Mutating an antibody Fv against a Pseudomonas TonB-dependent receptor

Target sequence: MACDLDSHRDYAIDAGLLSNTLLDIGRINGCVIVFEPGLIVDKRSKSVRGRLTGYEAARQALDASGFELSRTANGTLKLLPNYIKIRNAKAETGV

Starting Fv: VH: QVQLVQSGAEVKKPGSSVKVSCEASGVNINFEMFSWVRQAPGQGLEWMGGIVPIFGIINYAQKFQGRVTITADGLTSTVYMELSRLRSEDTAVYFCARNPGSSRSSYRNRDIWGQGTMVTVSA VL: DIQMTQSPSSLSASVGDRVTITCRASQSIFESLNWYQQKPGKAPSLLIFSADRLKSGVPSRFSGSGSGTDFTLTISSLQPEDFATYYCQQYDSTRKTFGQGTKVEIK

Predicted starting complex, target first:
């Protein structure tokens, strides 16, 4: 299946492990997601619900996490840290 | 149809290593999460580690950290588990499994298990 | 690692009985819990995912409930083919863990 981030699909993914949620979104849309693996280990995702494009679903999963999402020239998703946003997200959830 | 076929039974001496293969058919292993799970005779299931090839994520249970290595080869559609410095307590059936996903709306995330590989460690 | 504690370790029951198995996590795992069934000499088989969702083809006498730390598997009317060992497994962490198992024996 070729990567298709633009078709609308119905999502019902519970909040949980971010890597699981991104794997499900990638699997559903046939898309590779590029990131530094250590950055998302044991990070939580918000639930992803609704009729969304694959891009919208990935953005919803990443909401308030401090990561930015972009498309590569090859049609894959790339997850990039924004270190200022990541620091702010940790301050909101941590001590 | 998705199938996981594991390598055959092995008899090993203490101190040696074993590498078990798990060949997947009917699935693109890059988009899957795989686990290695063992079960000693008469005992419960023990999660050893897992791999998510598309993300380059490899995790090991703390008990096996430093002794287990899990790899995947997308060209041969095969996942491997190597356990080193074997002891008699490592005698078990070793399963590979494709983990179910977290989506409530998709059963594409069904579990699939290999047939198991008996590894016997004895002097 | 998140510890998963099942209760009871084993039980004996008659065909037709209602059977309840519990699983407690050492920290909240939300709904990230699977239930597996394993028959002797076989690989495990998924029954329930996301705490309460039946896998396709699993009989409706199986049900799951709970969230957070406390979870329950119920067999509403035990059948002879339900003789097996049952395991919970959390997947809220990348380091998965199983409960120790509950062996269900038919009287």
């Amino acid at each position: 299946m070729a990567c298709d981030l633009d078709s609308h699909r119905d999502y019902a993914i519970d909040a949980g492990l971010l890597s699981n949620t991104l794997l499900d979104i990638g699997r559903i849309n046939g898309c590779v997601i590029v990131f530094e693996p250590g950055l998302i280990v044991d990070k939580r995702s918000k639930s992803v619900r609704g009729r969304l494009t694959g891009y919208e679903a990935a953005r919803q999963a990443l909401d308030a996490s401090g990561f930015e999402l972009s498309r590569t020239a090859n049609g894959t998703l790339k997850l990039l840290p924004n270190y200022i946003k990541i620091r702010n997200a940790k301050a909101e959830t941590g001590v | 149809q998705v199938q996981l076929v594991q390598s055959g039974a092995e008899v090993k001496k203490p101190g040696s290593s074993v590498k078990v293969s798990c060949e997947a058919s009917g699935v693109n292993i890059n988009f899957e999460m795989f686990s290695w799970v063992r079960q000693a005779p008469g005992q419960g299931l023990e999660w050893m580690g897992g791999i998510v090839p598309i993300f380059g994520i490899i995790n090991y249970a703390q008990k096996f950290q430093g002794r287990v290595t899990i790899t995947a080869d997308g060209l041969t559609s095969t996942v491997y588990m190597e356990l080193s410095r074997l002891r008699s307590e490592d005698t078990a059936v070793y399963f590979c499994a494709r983990n179910p996903g977290s989506s409530r709306s998709s059963y594409r995330n069904r579990d699939i298990w290999g047939q198991g590989t008996m590894v016997t460690v004895s002097a | 690692d998140i510890q998963m504690t099942q209760s009871p370790s084993s039980l004996s029951a008659s065909v037709g009985d209602r059977v309840t198995i519990t699983c407690r996590a050492s920290q909240s795992i939300f709904e990230s819990l699977n239930w597996y069934q394993q028959k002797p000499g076989k690989a495990p088989s998924l029954l329930i995912f996301s705490a309460d969702r039946l896998k396709s083809g699993v009989p409706s006498r199986f049900s799951g409930s709970g969230s957070g730390t406390d979870f329950t598997l119920t067999i509403s009317s035990l059948q002879p083919e339900d003789f097996a060992t049952y395991y919970c497994q959390q997947y809220d962490s990348t380091r998965k863990t199983f409960g120790q198992g509950t062996k269900v024996e038919i009287k």

The starting Fv sat across the target helix bearing Ser19, Leu23, Asp24 and Arg27. Its CDR-H2 faced a hydrophobic patch around Leu23 and Phe35, CDR-H3 reached Ala12 and Asp24, and the light chain met Asp42 and Arg44. Binder residues carry H: or L: for the heavy or light chain, numbered sequentially along each; unprefixed residues belong to the target. Nothing was measured, and all structures and binding effects were computed. Each round mutated the best design so far, the parent sequence.

In round 1, H:M33E + L:T94H was predicted to be a wash. H:Met33 had rested against Leu23, whereas glutamate only grazed Asn20. L:His94 gave up the threonine's side-chain hydrogen bond to Asp42 but gained one to Ser19 and touched Val41. Gains and losses may have cancelled, and the parent stayed.

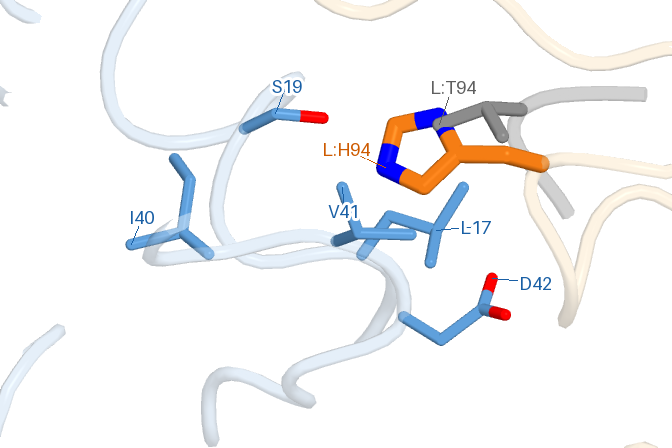
L:T94H near Leu17, Ser19, Val41 and Asp42, with the old side chain gray, the new one orange and target residues blue. Each close-up shows one of several predicted models, with close polar atoms joined by dashes; the discussion ignores those that don't recur across predictions.

In round 2, the predicted affinity conferred by H:S102N + L:R53N exceeded the parent's. H:Ser102 had bonded only to Asp24. Asparagine kept the backbone bond there and added hydrogen bonds to Asn20, Thr21 and the backbones of Asp14 and Leu17. An amide both donates and accepts, which suits such a polar pocket. L:53 made no steady contact either way, so H:Asn102 was the likelier cause, though it was not isolated. Both mutations were carried forward.

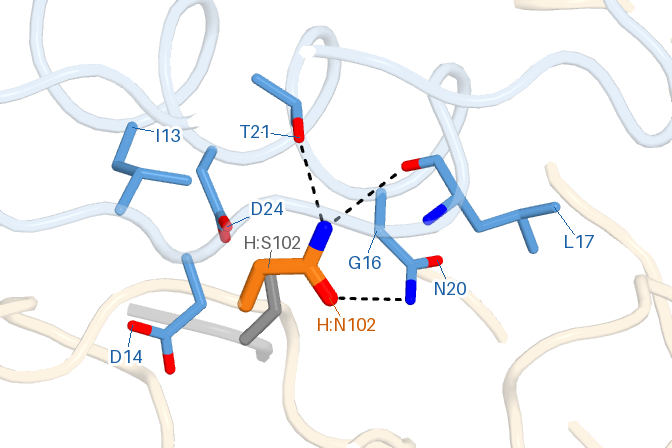
H:S102N among Asp14, Leu17, Asn20, Thr21 and Asp24.

In round 3, the computed effect of H:S103F + L:Y91L on binding was severely detrimental. H:Ser103 had lain against Asp24, bonding through its backbone, and L:Tyr91 had brushed Leu17 and Asn20. The variant could not be placed reliably on the target, leaving no new contacts to interpret.

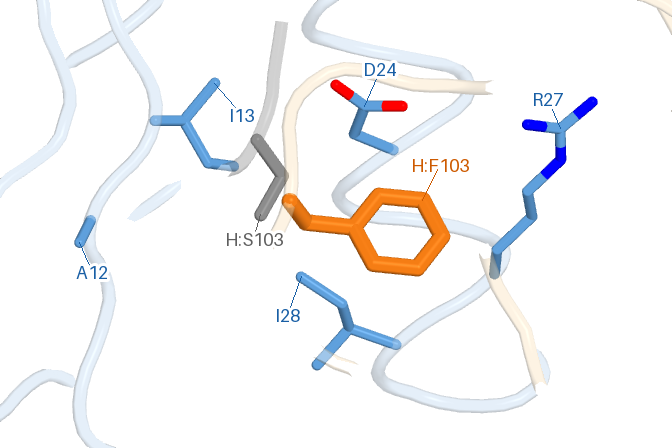
H:S103F near Ile13, Asp24 and Ile28.

In round 4, H:S103Y was predicted to weaken binding sharply relative to the parent. Again no dependable complex emerged. Replacing the small serine beside Asp24 with a ring was enough to cause this, perhaps by disturbing the loop in this parent.

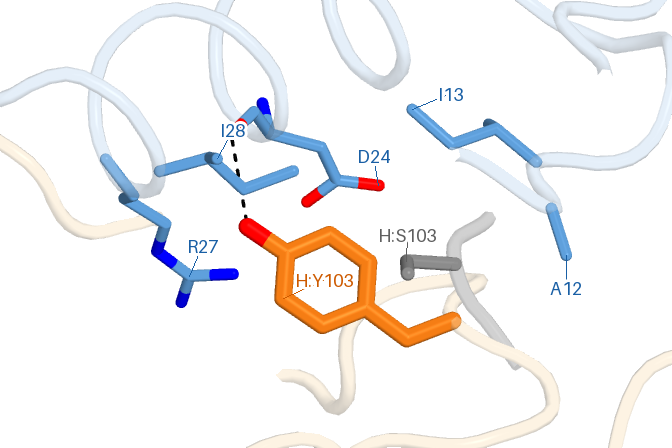
H:S103Y near Ile13, Asp24 and Ile28.

In round 5, the H:R104T + L:F30I variant's predicted affinity sank far below the parent's. H:Arg104 had formed a salt bridge with Asp14 and a backbone bond with Ala12, while L:Phe30 had leaned on Arg44. Losing the charge or the ring could have mattered, but the binding arrangement was too uncertain to tell.

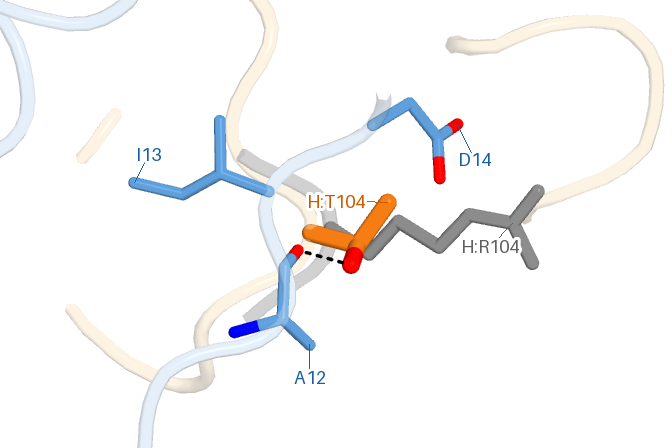
H:R104T beside Ala12, Ile13 and Asp14.

In round 6, H:I57M was a likely improvement by prediction. Isoleucine had hardly reached Ser19 and Ile40; methionine settled against both and against Phe35. Its longer, flexible chain apparently filled the edge of the hydrophobic patch better. It joined the parent sequence.

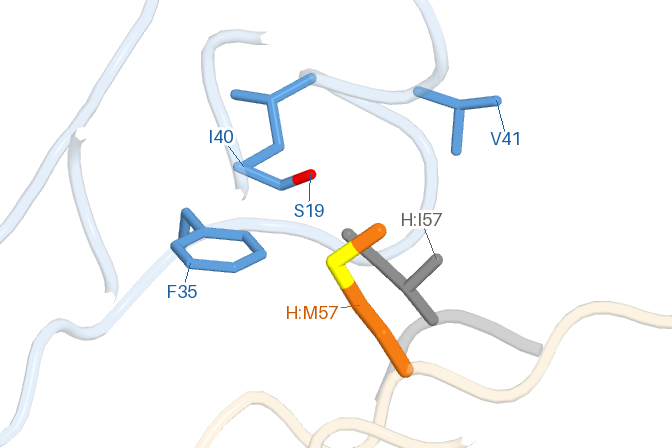
H:I57M with Ser19, Phe35, Ile40 and Val41.

In round 7, the modelled affinity conferred by H:F55M + L:F30E + L:S32G trailed the parent's by a wide margin. H:Phe55 had spanned Ser19, Leu22, Leu23, Ile33 and Phe35, and methionine retained only Phe35. L:Glu30 formed a salt bridge with Arg44, L:Gly32 lost a faint touch on Gly16, and H:Asn102 lost its Asp14 bond. The missing ring was a plausible cause, though not a separable one.

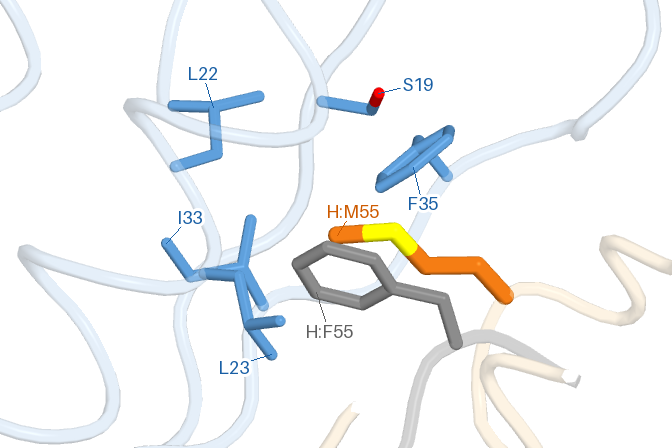
H:F55M facing Ser19, Leu22, Leu23, Ile33 and Phe35.

In round 8, the predicted effect of H:M33T + H:S103Y was detrimental. Threonine, like methionine, only skimmed Asn20 and Leu23. H:Tyr103 now found a place against Ile13, Asp24 and Ile28, bonding to the Asp10 backbone, while H:Phe31 lost Gly30 and H:Phe55 lost Ile33. Extra contacts at one position did not ensure a better interface.

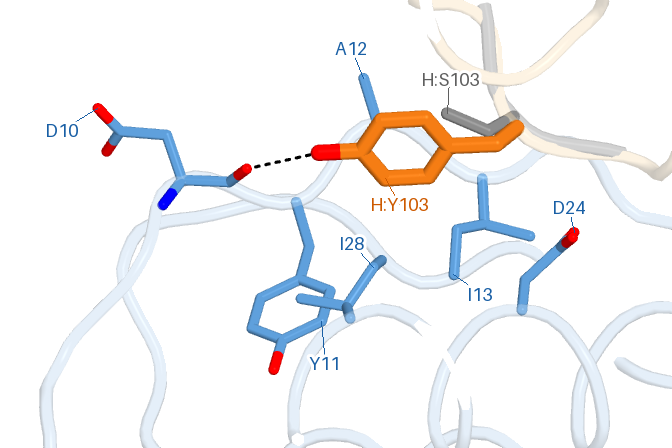
H:S103Y among Asp10, Ile13, Asp24 and Ile28.

In round 9, H:V52I + L:D92Y was predicted to improve binding relative to the parent. H:Ile52 kept the Leu23 contact with a slightly larger side chain. L:Tyr92 exchanged a salt bridge with Arg44 for close packing and a backbone hydrogen bond, while L:Phe30 left that arginine. An aromatic face can suit arginine as well as an exposed ion pair does, but the credit could not be divided. Both were kept.

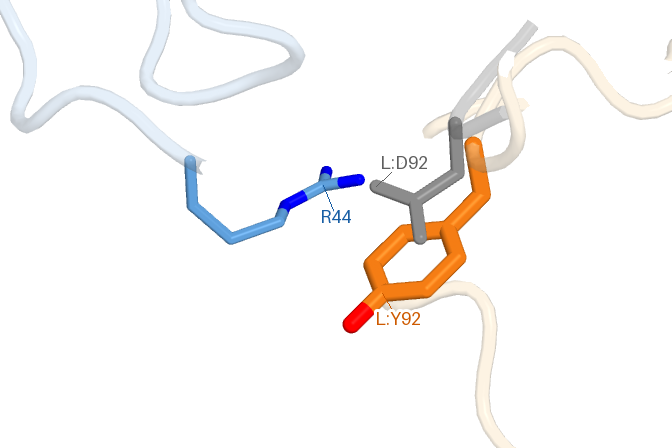
L:D92Y beside Arg44.

In round 10, the H:M57I + H:N102S variant's computed affinity fell far below the parent's. Both mutations restored starting residues. H:Ile57 held Ile40 and Val41 but lost Ser19 and Pro37, and H:Ser102 bonded to Asp24 alone. This supported the earlier reading of methionine's reach and asparagine's network.

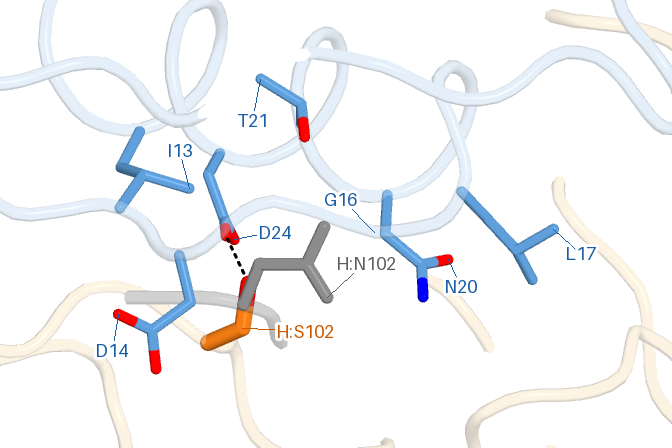
H:N102S among Asp14, Leu17, Asn20, Thr21 and Asp24.

In round 11, H:I54F + H:R104D + L:Y92E was predicted to be a setback. H:Phe54 met Val32 just as isoleucine had. H:Asp104 reversed the arginine's electrostatics, pairing with Arg49 but placing like charge near Asp14. L:Glu92 traded the tyrosine's packing and backbone bond for a salt bridge with Arg44. The new ion pairs apparently did not repay what was lost.

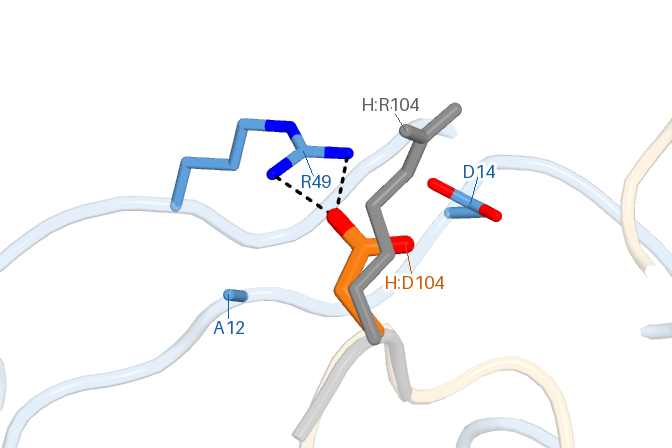
H:R104D with Ala12, Asp14 and Arg49.

In round 12, the expected affinity conferred by H:F55L + H:N59S trailed the parent's. Leucine kept Ser19 and Phe35 but no longer reached Leu22 or Leu23, and H:Ser59 lost only a marginal contact with Val41. As with methionine, a nonaromatic side chain at H:55 seemed to cover too little of the patch.

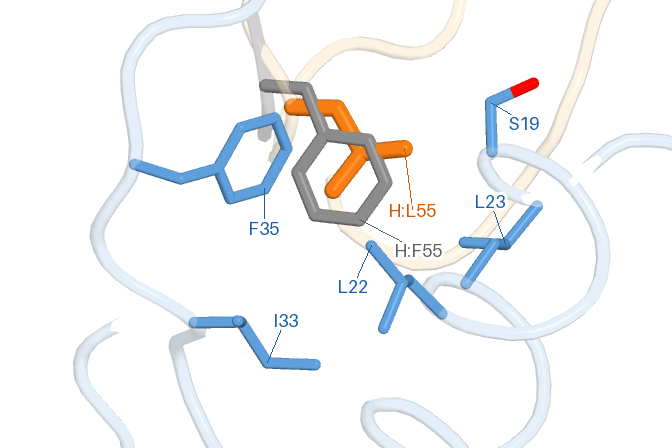
H:F55L facing Ser19, Leu22, Leu23 and Phe35.

In round 13, the modelled effect of H:Y107F + L:S50T was neutral. H:107 had no steady contact before or after, and L:50 stayed at the fringe of Asp14. Elsewhere, H:Arg104 lost its Ala12 bond and H:Arg110 approached Arg27. These conservative, peripheral mutations were not retained.

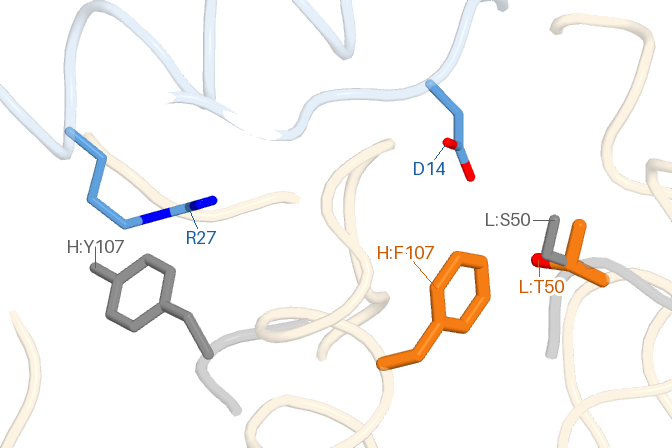
L:S50T and H:Y107F, shown with Asp14 and Arg27.

In round 14, L:T94H was predicted to weaken binding. Threonine had hydrogen-bonded to both the side chain and backbone of Asp42. Histidine abandoned Asp42 for Leu17 and the Val41 backbone, and H:Asn102 lost its bonds to Leu17 and Thr21. In round 1, histidine had kept a bond to Asp42 and there was no asparagine network to disturb, which may explain the difference.

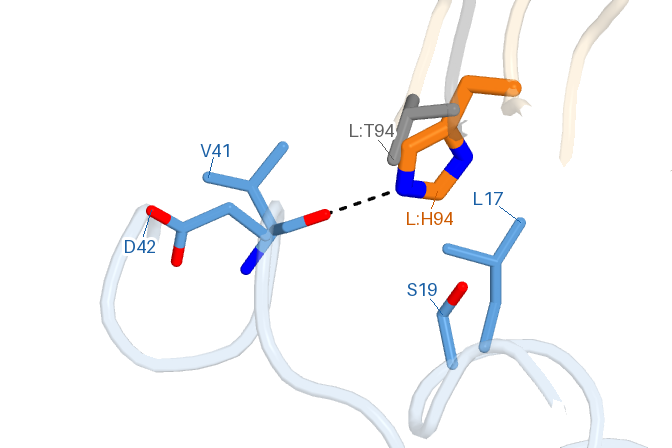
L:T94H near Leu17, Ser19, Val41 and Asp42.

In round 15, the H:M33I + H:I54L + H:D111S variant's predicted affinity rose above the parent's. H:Ile33 and H:Leu54 each gained Leu23 while keeping Asn20 and Val32, respectively. H:111 made no steady contact in either form. H:Glu32 lost its salt bridge with Arg27, and H:Arg110 moved against that like charge. Fuller burial of Leu23 plausibly outweighed this, and all three mutations were carried forward.

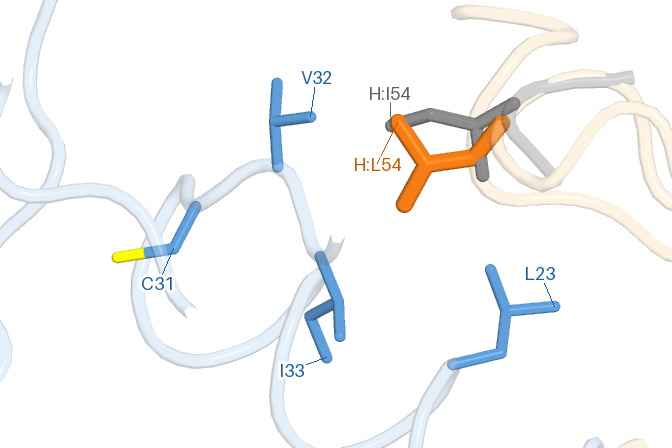
H:I54L beside Leu23, Cys31, Val32 and Ile33.

In round 16, H:N102Y + H:R104M was a likely setback by prediction. Tyrosine lay against Asn20 but made none of the asparagine's hydrogen bonds. Methionine lost the Asp14 salt bridge and Ala12 backbone bond, and H:Ser103 let go of Asp24. Hydrophobic bulk seemed a poor substitute along this polar stretch.

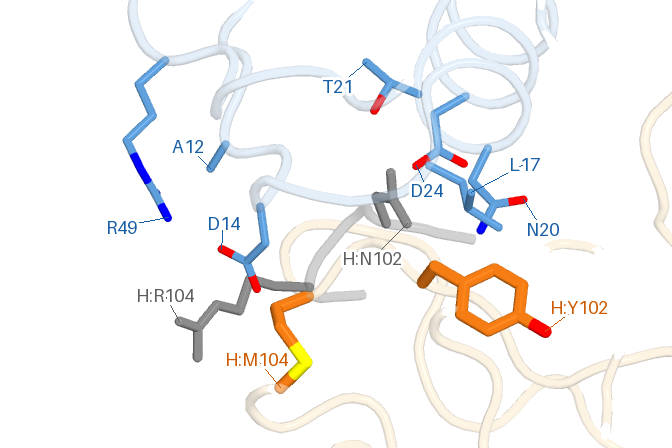
H:N102Y + H:R104M with Ala12, Asp14, Asn20, Thr21 and Asp24.

In round 17, the computed affinity conferred by H:I33T + H:S103Y fell short of the parent's. The smaller, polar threonine loosened the contacts with Asn20 and Leu23. H:Tyr103 rested on Asp24 without the serine's backbone bond. Either loss could have contributed, and the returning salt bridge from H:Glu32 to Arg27 did not compensate.

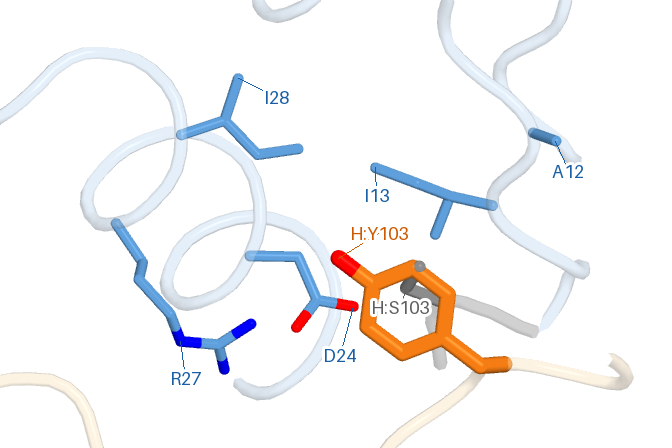
H:S103Y near Ile13, Asp24, Arg27 and Ile28.

In round 18, the predicted effect of H:G101S + H:S103Y was neutral. Glycine had only skirted Asn20 and Asp24, whereas H:Ser101 hydrogen-bonded to Asp24. H:Tyr103 kept the backbone bond to Asp24 and reached Asp10, Ile13 and Ile28, as in round 8. Tyrosine therefore could fit, and the added serine may have offset its cost. The parent stayed.

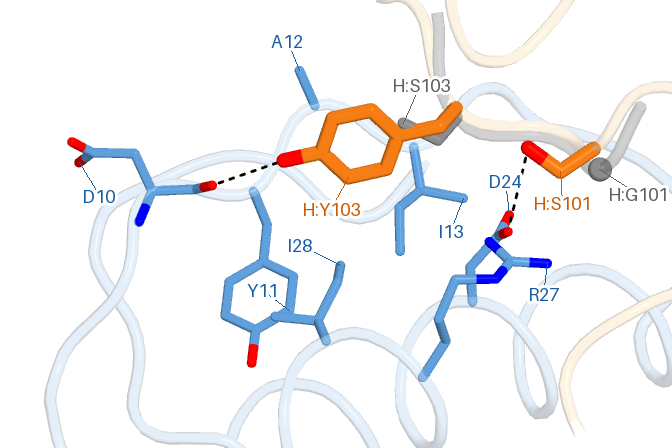
H:G101S + H:S103Y with Asp10, Ile13, Asp24 and Ile28.

The best design came from round 15 and carried H:M33I + H:V52I + H:I54L + H:I57M + H:S102N + H:D111S + L:R53N + L:D92Y. It was predicted to bind far better than the starting Fv, with a confidently modelled interface.

Final Fv: VH: QVQLVQSGAEVKKPGSSVKVSCEASGVNINFEIFSWVRQAPGQGLEWMGGIIPLFGMINYAQKFQGRVTITADGLTSTVYMELSRLRSEDTAVYFCARNPGNSRSSYRNRSIWGQGTMVTVSA VL: DIQMTQSPSSLSASVGDRVTITCRASQSIFESLNWYQQKPGKAPSLLIFSADNLKSGVPSRFSGSGSGTDFTLTISSLQPEDFATYYCQQYYSTRKTFGQGTKVEIK

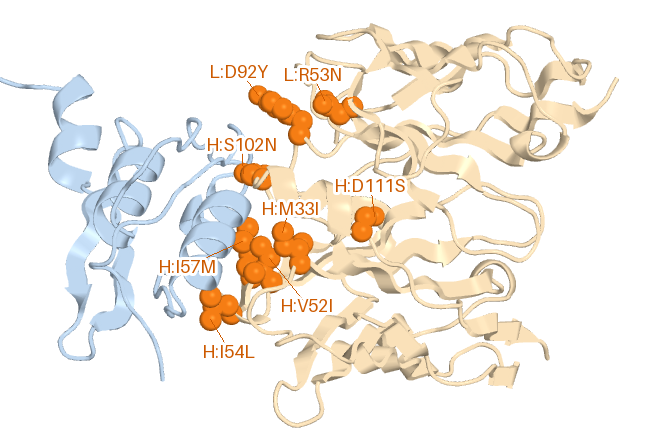
The final complex, with the target pale blue, the binder pale orange and side chains that differ from the start as orange spheres.

The predictions favored hydrophobic cover over Leu23 and its neighbors: aliphatic side chains at H:33, H:52 and H:54, phenylalanine at H:55, and methionine at H:57 reaching toward Pro37 and Ile40. H:Phe31, never mutated, lay against Gly26, Arg27, Gly30 and Cys31. The polar side favored asparagine at H:102 for its hydrogen bonds, a small serine at H:103 beside Asp24, and arginine at H:104 opposite Asp14. On the light chain, the preferred design had tyrosine at L:92 against Arg44 and threonine at L:94 bonding to Asp42. Several of these preferences rested on mutations made together.

The predictions argued against removing the H:55 ring, replacing H:Asn102 or H:Arg104, putting threonine at H:33 or histidine at L:94, and trading packing for salt bridges. Aromatic residues at H:103 were usually costly and at best broke even.